# Reading a Two-Helix Binder Against a Copia-like N-Terminal Domain

The target is the retrotransposon Copia-like N-terminal domain-containing protein from the parasitic plant Cuscuta europaea. The binder is a 68-residue minibinder.

Target sequence: MIPPRTPLVSSAGTLLTELAQAISHVATNVTNIVTTKLLVVEDYTTWWTQFESFLVSQALLGMVDGSIQVPPTYSIDALNRQTPNPEFSTWLRIDQTIRSWLFATLSRDVLIDVRDLKHSYEMWEQLESRFMSVSLA
Starting binder sequence: SLFELLLDISGYQAASTAYASYSAEAAEAEEDGREEDAEDNRDIIEQVEGFLESLQASIEELAEELAQ

Backbone model:
Amino acid sequence: MIPPRTPLVSSAGTLLTELAQAISHVATNVTNIVTTKLLVVEDYTTWWTQFESFLVSQALLGMVDGSIQVPPTYSIDALNRQTPNPEFSTWLRIDQTIRSWLFATLSRDVLIDVRDLKHSYEMWEQLESRFMSVSLA
Amino acid sequence: SLFELLLDISGYQAASTAYASYSAEAAEAEEDGREEDAEDNRDIIEQVEGFLESLQASIEELAEELAQ
């Protein structure tokens, strides 16, 4: 069975293709670390522990625990002009990656509750609210 | 940067996994006549397609920058 490949690397040229393939081999697939797909309340402690550990390994726990502040969308220069803030663009790309990791590790029935939230920290908070309170009951 | 490229590739891999999983569920729901489930899966697939498009564009941009 041929594993799925990102078709993206084929459009970049020879050196870039070699680099992208090397990076793909070292990139950590979230499903190798988060092996419990969150479906029911009994899954939550295991799923959370695995996902938190994955975030720590990527130095991204702060994206969901509130310790990394959302950068402003625009910078204001000395002439009071708004320019796009590259820190926000970087933050948003990382946030999108974490949302993809969440989409890959949540069941449909759980994902329905959180998929319309804009950011990973909102999804994370709602999952805690849903499953932590039930777990404590 | 290389860190950003690694994250984008990881996100793309996760989005691809989700796409395959929810596509299979949507097909099963359609075959079973479970219309509400099929629609929910199609909505999720649309969101995941958005992730794939955005991550692909970001990967291509970062890869071109590293090739310079």
């Amino acid at each position: 069975m041929i594993p799925p490949r990102t078709p993206l690397v084929s459009s970049a040229g020879t050196l870039l293709t070699e680099l992208a393939q090397a990076i793909s081999h070292v990139a950590t697939n979230v499903t190798n670390i988060v092996t419990t797909k969150l479906l029911v309340v009994e899954d939550y402690t295991t799923w959370w522990t695995q996902f938190e550990s994955f975030l720590v390994s990527q130095a991204l726990l702060g994206m969901v625990d509130g310790s990394i502040q959302v950068p402003p969308t625009y910078s204001i220069d000395a002439l009071n002009r708004q320019t796009p803030n590259p820190e926000f663009s970087t933050w948003l790309r990382i946030d999108q990656t974490i949302r993809s990791w969440l989409f890959a590790t949540l069941s449909r029935d759980v994902l329905i509750d959180v998929r319309d939230l804009k950011h990973s920290y909102e999804m994370w908070e709602q999952l805690e609210s849903r499953f932590m309170s039930v777990s404590l009951a | 940067s290389l860190f950003e490229l690694l994250l984008d590739i990881s996100g793309y891999q996760a989005a691809s996994t989700a796409y395959a999983s929810y596509s299979a569920e949507a097909a099963e729901a359609e075959e079973d006549g479970r219309e509400e489930d099929a629609e929910d899966n199609r909505d999720i697939i649309e969101q995941v397609e958005g992730f794939l498009e955005s991550l692909q564009a970001s990967i291509e941009e970062l890869a071109e920058e590293l090739a310079q």

The target's site is mostly helical. L16, L19, I23, L60, I94, W101, F103 and L111 give it a greasy surface, while R99, R108, R115 and K37 add positive charge. A loop at V26 to N29 borders one side. In the starting binder, helix 1 sets L6, L7 and I9 against the greasy part, and S10 hydrogen-bonds to W101 and to the backbone of T28. Helix 2 brings D37 and D43 to R108 and R115, with I44, Q47 and F51 around F103.

Every structure and binding outcome here comes from a computer model's prediction, not from an experiment. Each round tests a change on the reference, the best design so far. A change is carried forward only if it is predicted to bind better.

## Greasy contacts on each helix

Round 1. Is the I9->M variant worse at binding the target than the reference?

Prediction: No, it is expected to be equivalent, so the reference keeps I9. This helix 1 residue lies against the target's I23 and S24, and M9 makes no lasting contact there. Both side chains are hydrophobic, which may be why the swap costs so little.

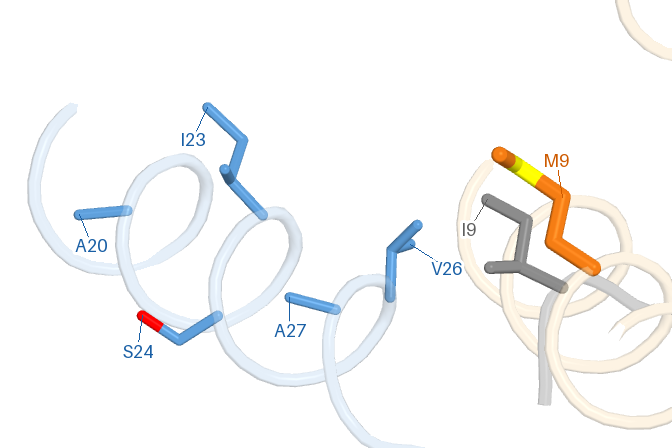
Close-up of I9->M, with the old side chain gray, the new one orange, and target residues A20, I23, S24, V26 and A27 blue. These views use one predicted model apiece and draw its polar contacts as dashes; the description keeps to bonds found in a majority of the models.

Round 2. Is binding to the target diminished in the F51->L variant?

Prediction: No, it is probably undiminished, and F51 stays in the reference. On helix 2, F51 touches the target's Q96, R99, S100 and F103. L51 gives up only S100. Nearby, the binder's Q47 trades a hydrogen bond to the backbone of R115 for one to D116, and S21 loses its bond to K37. Leucine is still greasy enough to cover F103, a likely reason binding holds.

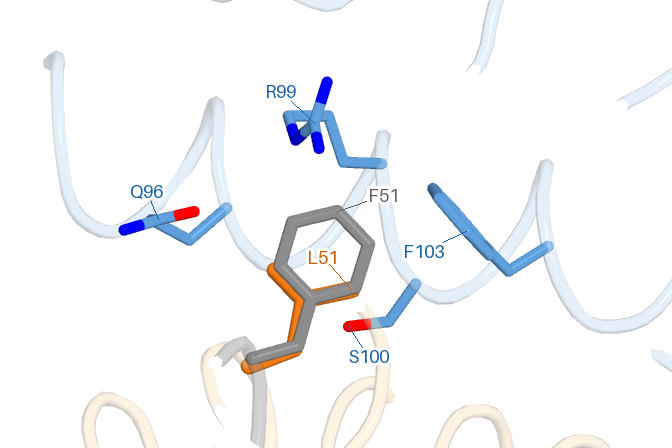
Close-up of F51->L with target residues Q96, R99, S100 and F103.

## Helix 2 beside F103 and R115

Round 3. Can I order Q47->Y without worrying about losing binding?

Prediction: No, binding likely drops, and by a large margin; Q47 stays. Q47 rests on the target's F103 and R115 and hydrogen-bonds to both the side chain and the backbone of R115. Y47 keeps F103 and the backbone bond and gains a hydrogen bond to R99, but loses its hold on the R115 side chain. The binder's L7 also comes away from W101. Tyrosine's bulky ring may simply fit poorly where a slender chain sat.

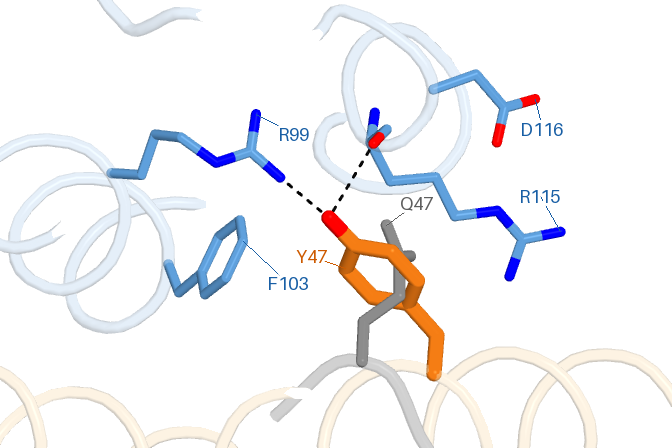
Close-up of Q47->Y with target residues R99, F103, R115 and D116.

Round 4. Does Q47->L reduce binding to the target?

Prediction: Yes, it is expected to reduce it greatly, so the reference is unchanged. L47 still rests on F103 and R115 but makes neither hydrogen bond. Elsewhere, D40 gains a salt bridge with R108, while A18 and I44 both lose F103. Leucine is shorter than glutamine and branched, so shape may matter here as well as polarity; the contacts alone don't settle it.

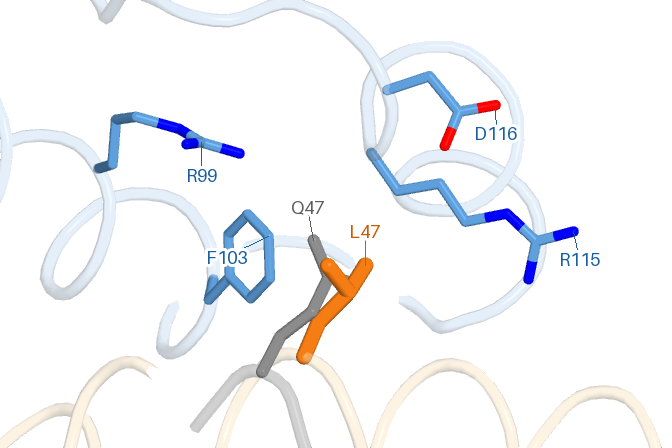
Close-up of Q47->L with target residues R99, F103, R115 and D116.

## The far stretch of helix 2

Round 5. Report the expected binding outcome of Q56->I relative to the reference.

Prediction: Likely comparable to the reference, which keeps Q56. Neither Q56 nor I56 makes a lasting contact with the target. The one recorded loss is elsewhere, a hydrogen bond from the binder's Y22 to the backbone of R108. With no partner at position 56, the switch from polar to greasy probably has little to act on.

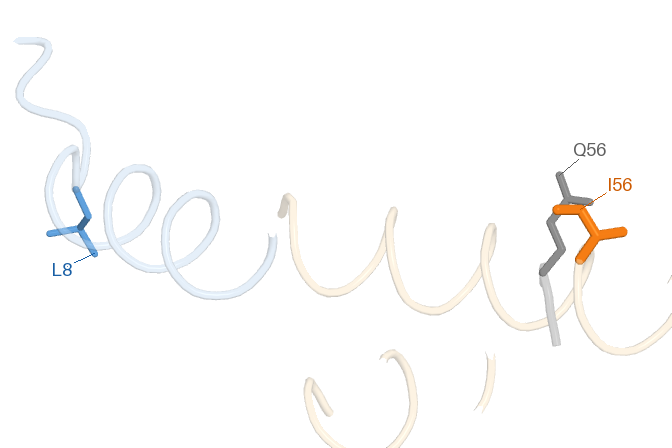
Close-up of Q56->I with target residue L8.

Round 6. Rate E60->K as positive, negative, or null for affinity.

Prediction: Null, most likely, and E60 stays. The change reverses the charge of a helix 2 side chain, yet neither version makes a lasting contact with the target. Charge probably counts for little here because no target partner is engaged.

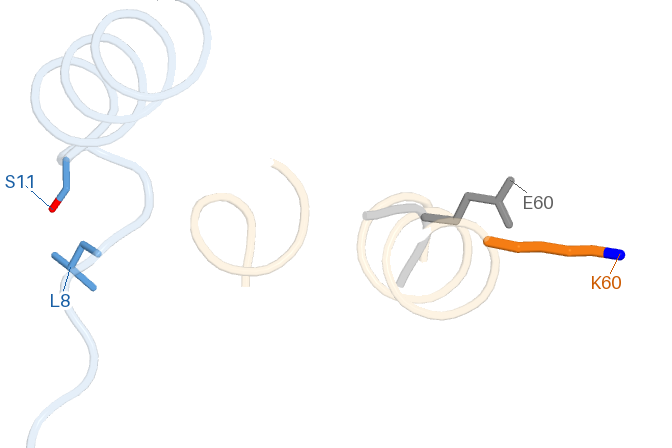
Close-up of E60->K with target residues L8 and S11.

## Both helices, from R115 to the T28 loop

Round 7. Is the Q47->S + I59->M variant worse at binding the target than the reference?

Prediction: Yes, it is expected to be much worse, and neither change is kept. S47 loses all of Q47's contacts with F103 and R115. Position 59, also on helix 2, has no lasting contact before or after. The whole pose shifts, and D43 loses its salt bridge with R115. Serine is probably too short to reach what glutamine reached, though the two changes were not tested apart.

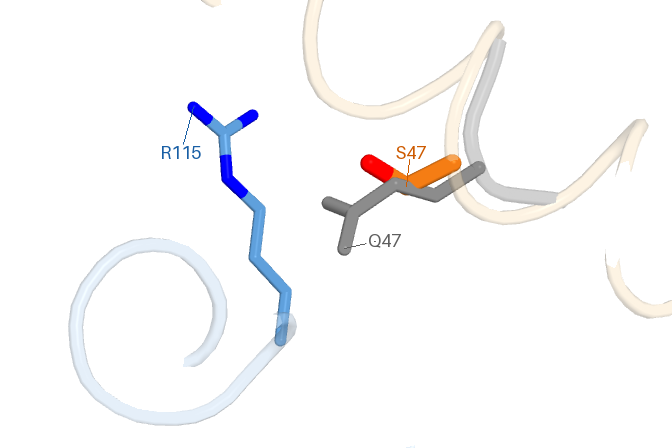
Close-up of Q47->S, the old binder laid onto the new pose, with target residue R115.

Round 8. Is binding to the target diminished in the Q13->P + V48->I variant?

Prediction: Yes, severely diminished, so the reference keeps Q13 and V48. In the reference, Q13 on helix 1 only grazes the target's S24, A27, T28 and N29, while V48 on helix 2 rests on F103. With both changes, the model gives no placement reliable enough to read contacts from. Proline disrupts helices, so P13 is the likelier culprit, but the pair leaves that unproven.

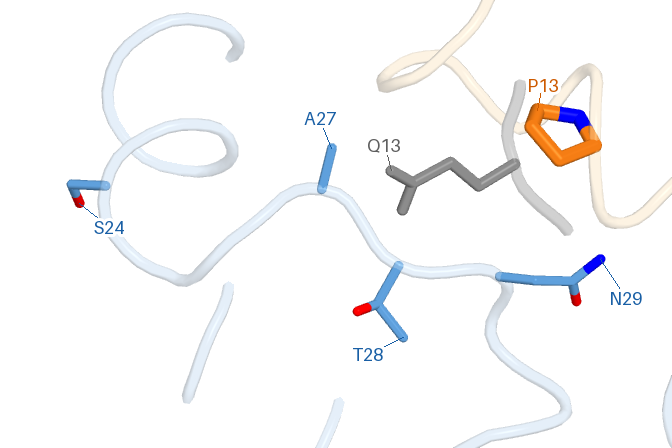
Close-up of Q13->P with target residues S24, A27, T28 and N29.

Round 9. Can I order L6->Q without worrying about losing binding?

Prediction: Yes, binding should improve, and Q6 joins the reference. L6 on helix 1 leans on the target's I23. Q6 keeps that contact, adds A27, and hydrogen-bonds to the target's Q58. Elsewhere, A18 loses F103 and I44 loses R115. The likely gain is a polar partner won without giving up the greasy neighbor.

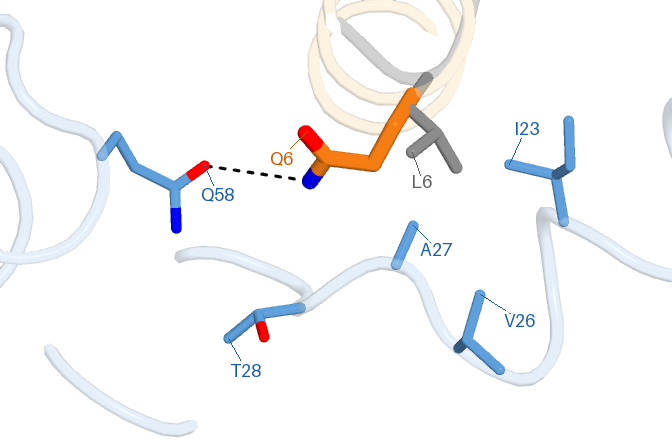
Close-up of L6->Q with target residues I23, V26, A27, T28 and Q58.

Round 10. Does D40->S + Q47->N reduce binding to the target?

Prediction: Yes, it is expected to reduce it greatly, and neither change is carried forward. D40 on helix 2 touches the target's R108 and I112; S40 loses both, though its backbone hydrogen-bonds to R115. N47 keeps F103 but loses everything at R115. Farther off, Q6 loses its bond to Q58 and L7 loses I94. Asparagine is shorter than glutamine, which may explain the lost reach, but the pair does not show which change does the harm.

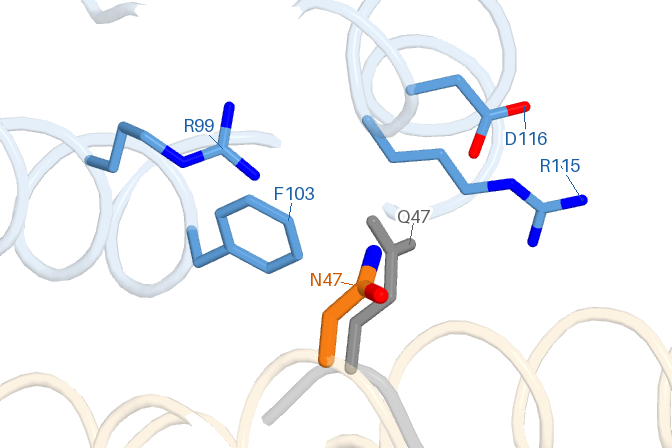
Close-up of Q47->N with target residues R99, F103, R115 and D116.

## The S100 patch and the two ends of helix 1's contact face

Round 11. Report the expected binding outcome of L55->H relative to the reference.

Prediction: Likely improved relative to the reference, which now carries H55 as well as Q6. L55 on helix 2 only brushes the target's T97 and S100. H55 settles against Q96 and T97 and hydrogen-bonds to S100. F51 gives up R99 and S100, while A18 regains F103. These neighbors are polar, so a side chain that can hydrogen-bond probably suits them better than leucine.

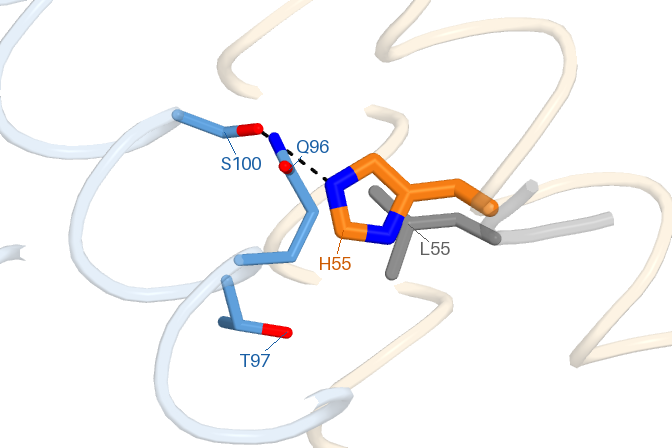
Close-up of L55->H with target residues Q96, T97 and S100.

Round 12. Rate Q13->M + Y22->F as positive, negative, or null for affinity.

Prediction: Positive, most likely, and both changes enter the reference. On helix 1, M13 rests firmly on the target's A27 and N29, which Q13 only skimmed. F22 loses tyrosine's hydrogen bond to the backbone of L106 but still covers R108 and L111 and adds S107. Elsewhere, E25 gains a salt bridge with K37 and N41 a hydrogen bond to R108. Added greasy contact may be the cause, but the credit can't be divided between the two.

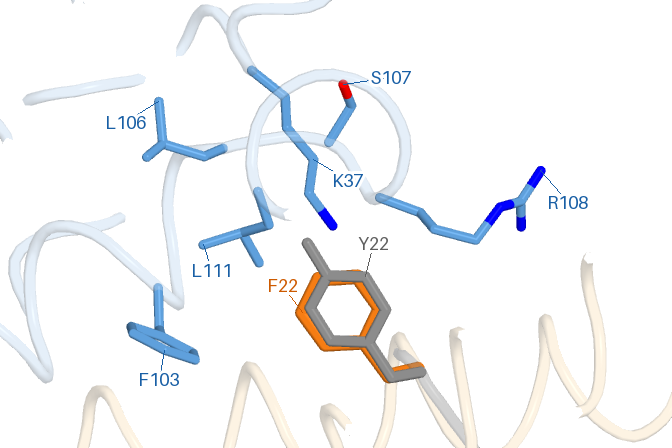
Close-up of Y22->F with target residues K37, F103, L106, S107, R108 and L111.

## Edges and flanks of the two helices

Round 13. Is the L2->A variant worse at binding the target than the reference?

Prediction: No, it is expected to be equivalent, and L2 stays. At the start of helix 1, L2 just reaches the target's I23, and A2 makes no lasting contact. So slight a contact probably leaves little to lose.

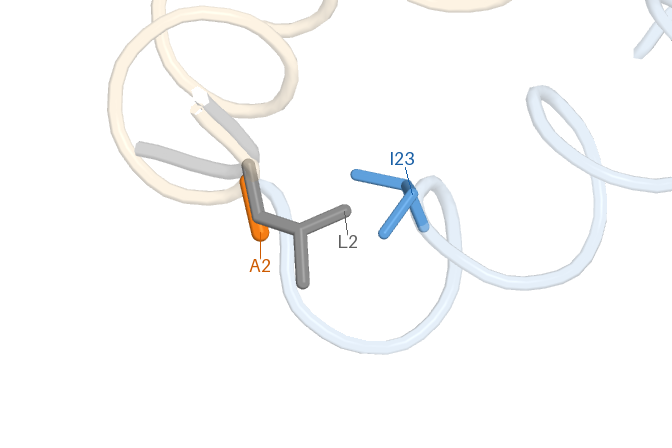
Close-up of L2->A with target residue I23.

Round 14. Is binding to the target diminished in the Q47->M + E64->R variant?

Prediction: No, it is probably undiminished; the reference keeps Q47 and E64. M47 holds F103 and R115 but loses both hydrogen bonds to R115. R64, farther along helix 2, merely skims L16. Those lost bonds therefore can't by themselves account for the earlier drops at 47. Methionine is long and unbranched like glutamine, which may be what the spot tolerates, though E64->R and a changed reference cloud the comparison.

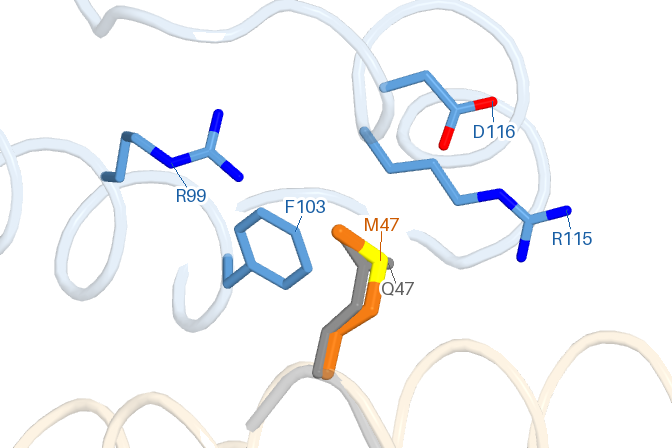
Close-up of Q47->M with target residues R99, F103, R115 and D116.

Round 15. Can I order D40->S + L62->R without worrying about losing binding?

Prediction: Yes, binding should hold steady, though neither change is adopted. S40 keeps only light contact with R108 and I112. R62, on helix 2, sits near the target's R93, where like charges would repel. E4 also loses its bond to T90, and E25 its salt bridges with K37 and R108. The contacts don't explain why such losses leave the prediction level.

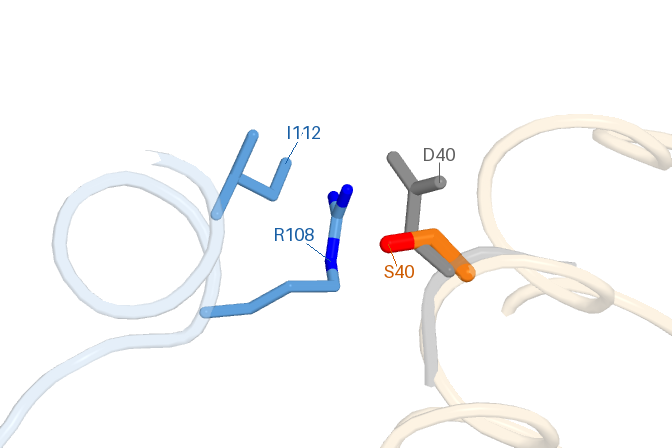
Close-up of D40->S with target residues R108 and I112.

Round 16. Does E60->N reduce binding to the target?

Prediction: No, binding is expected to hold, and E60 stays. N60 removes the negative charge but, like E60, has no lasting contact with the target. As with lysine here, the side chain probably has no partner to please or offend.

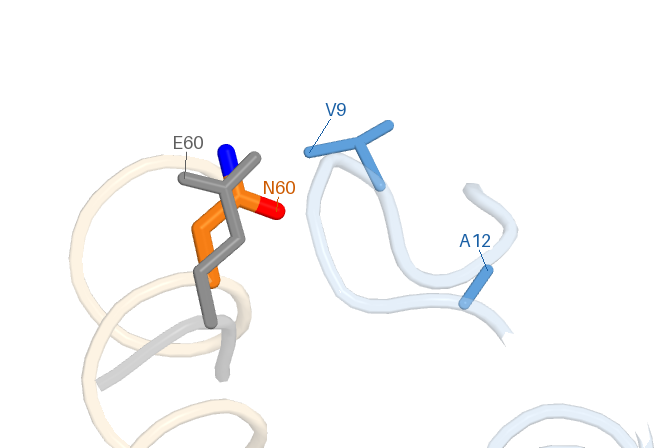
Close-up of E60->N with target residues V9 and A12.

Round 17. Report the expected binding outcome of E61->N relative to the reference.

Prediction: Likely comparable to the reference, which keeps E61. The target's R93 is the nearest feature of interest, but neither E61 nor N61 makes a lasting contact with it. An acid that forms no salt bridge probably gives little away when its charge is removed.

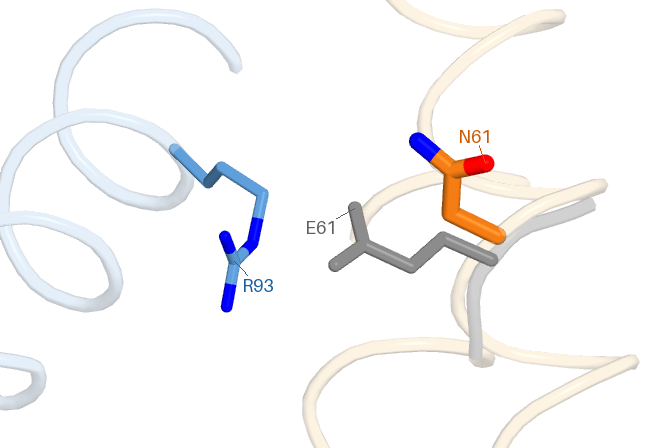
Close-up of E61->N with target residue R93.

Round 18. Rate A18->M as positive, negative, or null for affinity.

Prediction: Negative, most likely, so A18 remains. This helix 1 alanine rests on the target's A104. M18 keeps that contact and adds F103, yet S21 and E25 both lose their bonds to K37. The larger side chain may crowd a tight spot, so that one added contact does not pay for the disturbance.

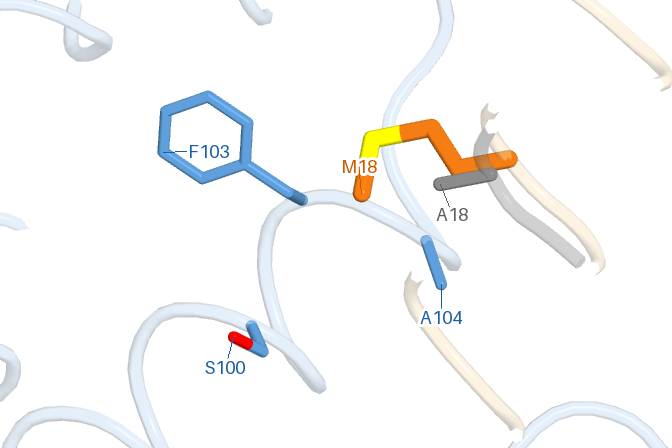
Close-up of A18->M with target residues S100, F103 and A104.

## The whole interface

The best design carries L6->Q, Q13->M, Y22->F and L55->H, and is predicted to bind far better than the start, with a confidently modelled interface.

Final binder sequence: SLFELQLDISGYMAASTAYASFSAEAAEAEEDGREEDAEDNRDIIEQVEGFLESHQASIEELAEELAQ

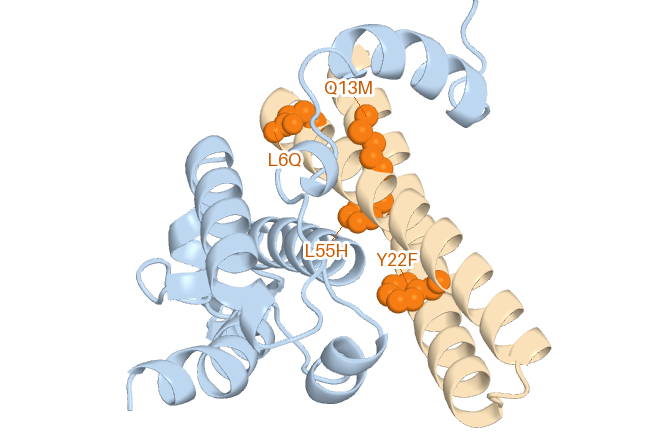
The whole final complex, target pale blue and binder pale orange, with the side chains that differ from the start shown as orange spheres.

## What this target wants from a binder

The predictions favor a helix 1 that mixes greasy and polar side chains. L7 covers L60, I94 and W101, and S10 hydrogen-bonds to W101 and the backbone of T28; neither was varied. Position 6 favors glutamine, which touches I23 and reaches Q58. Position 9 accepts either isoleucine or methionine. M13 and F22 did well together, on A27 and N29 and around R108 and L111, but their separate shares are unknown. Position 18 favors small alanine over methionine.

On helix 2, position 47 appears the most sensitive. Glutamine serves it well, and tyrosine and leucine are each predicted to cost a great deal. Serine and asparagine fell just as hard, but in company with other changes. Methionine held, also in company, so a long, unbranched side chain is a sensible guess. Position 51 needs a greasy residue over F103, and leucine will do. Position 55 favors histidine, beside T97 and S100.

Acids suit the target's positive patch: E25 meets K37 and R108, D37 meets R108, and D43 meets R115. These were not varied, so their importance is inferred from contacts. D40 looks less critical, since serine was tolerated there in one pairing.

Avoid short or bulky replacements at 47, and be wary of proline within helix 1. Expect little from positions 2, 56, 60 and 61, where the changes tried left the predictions level.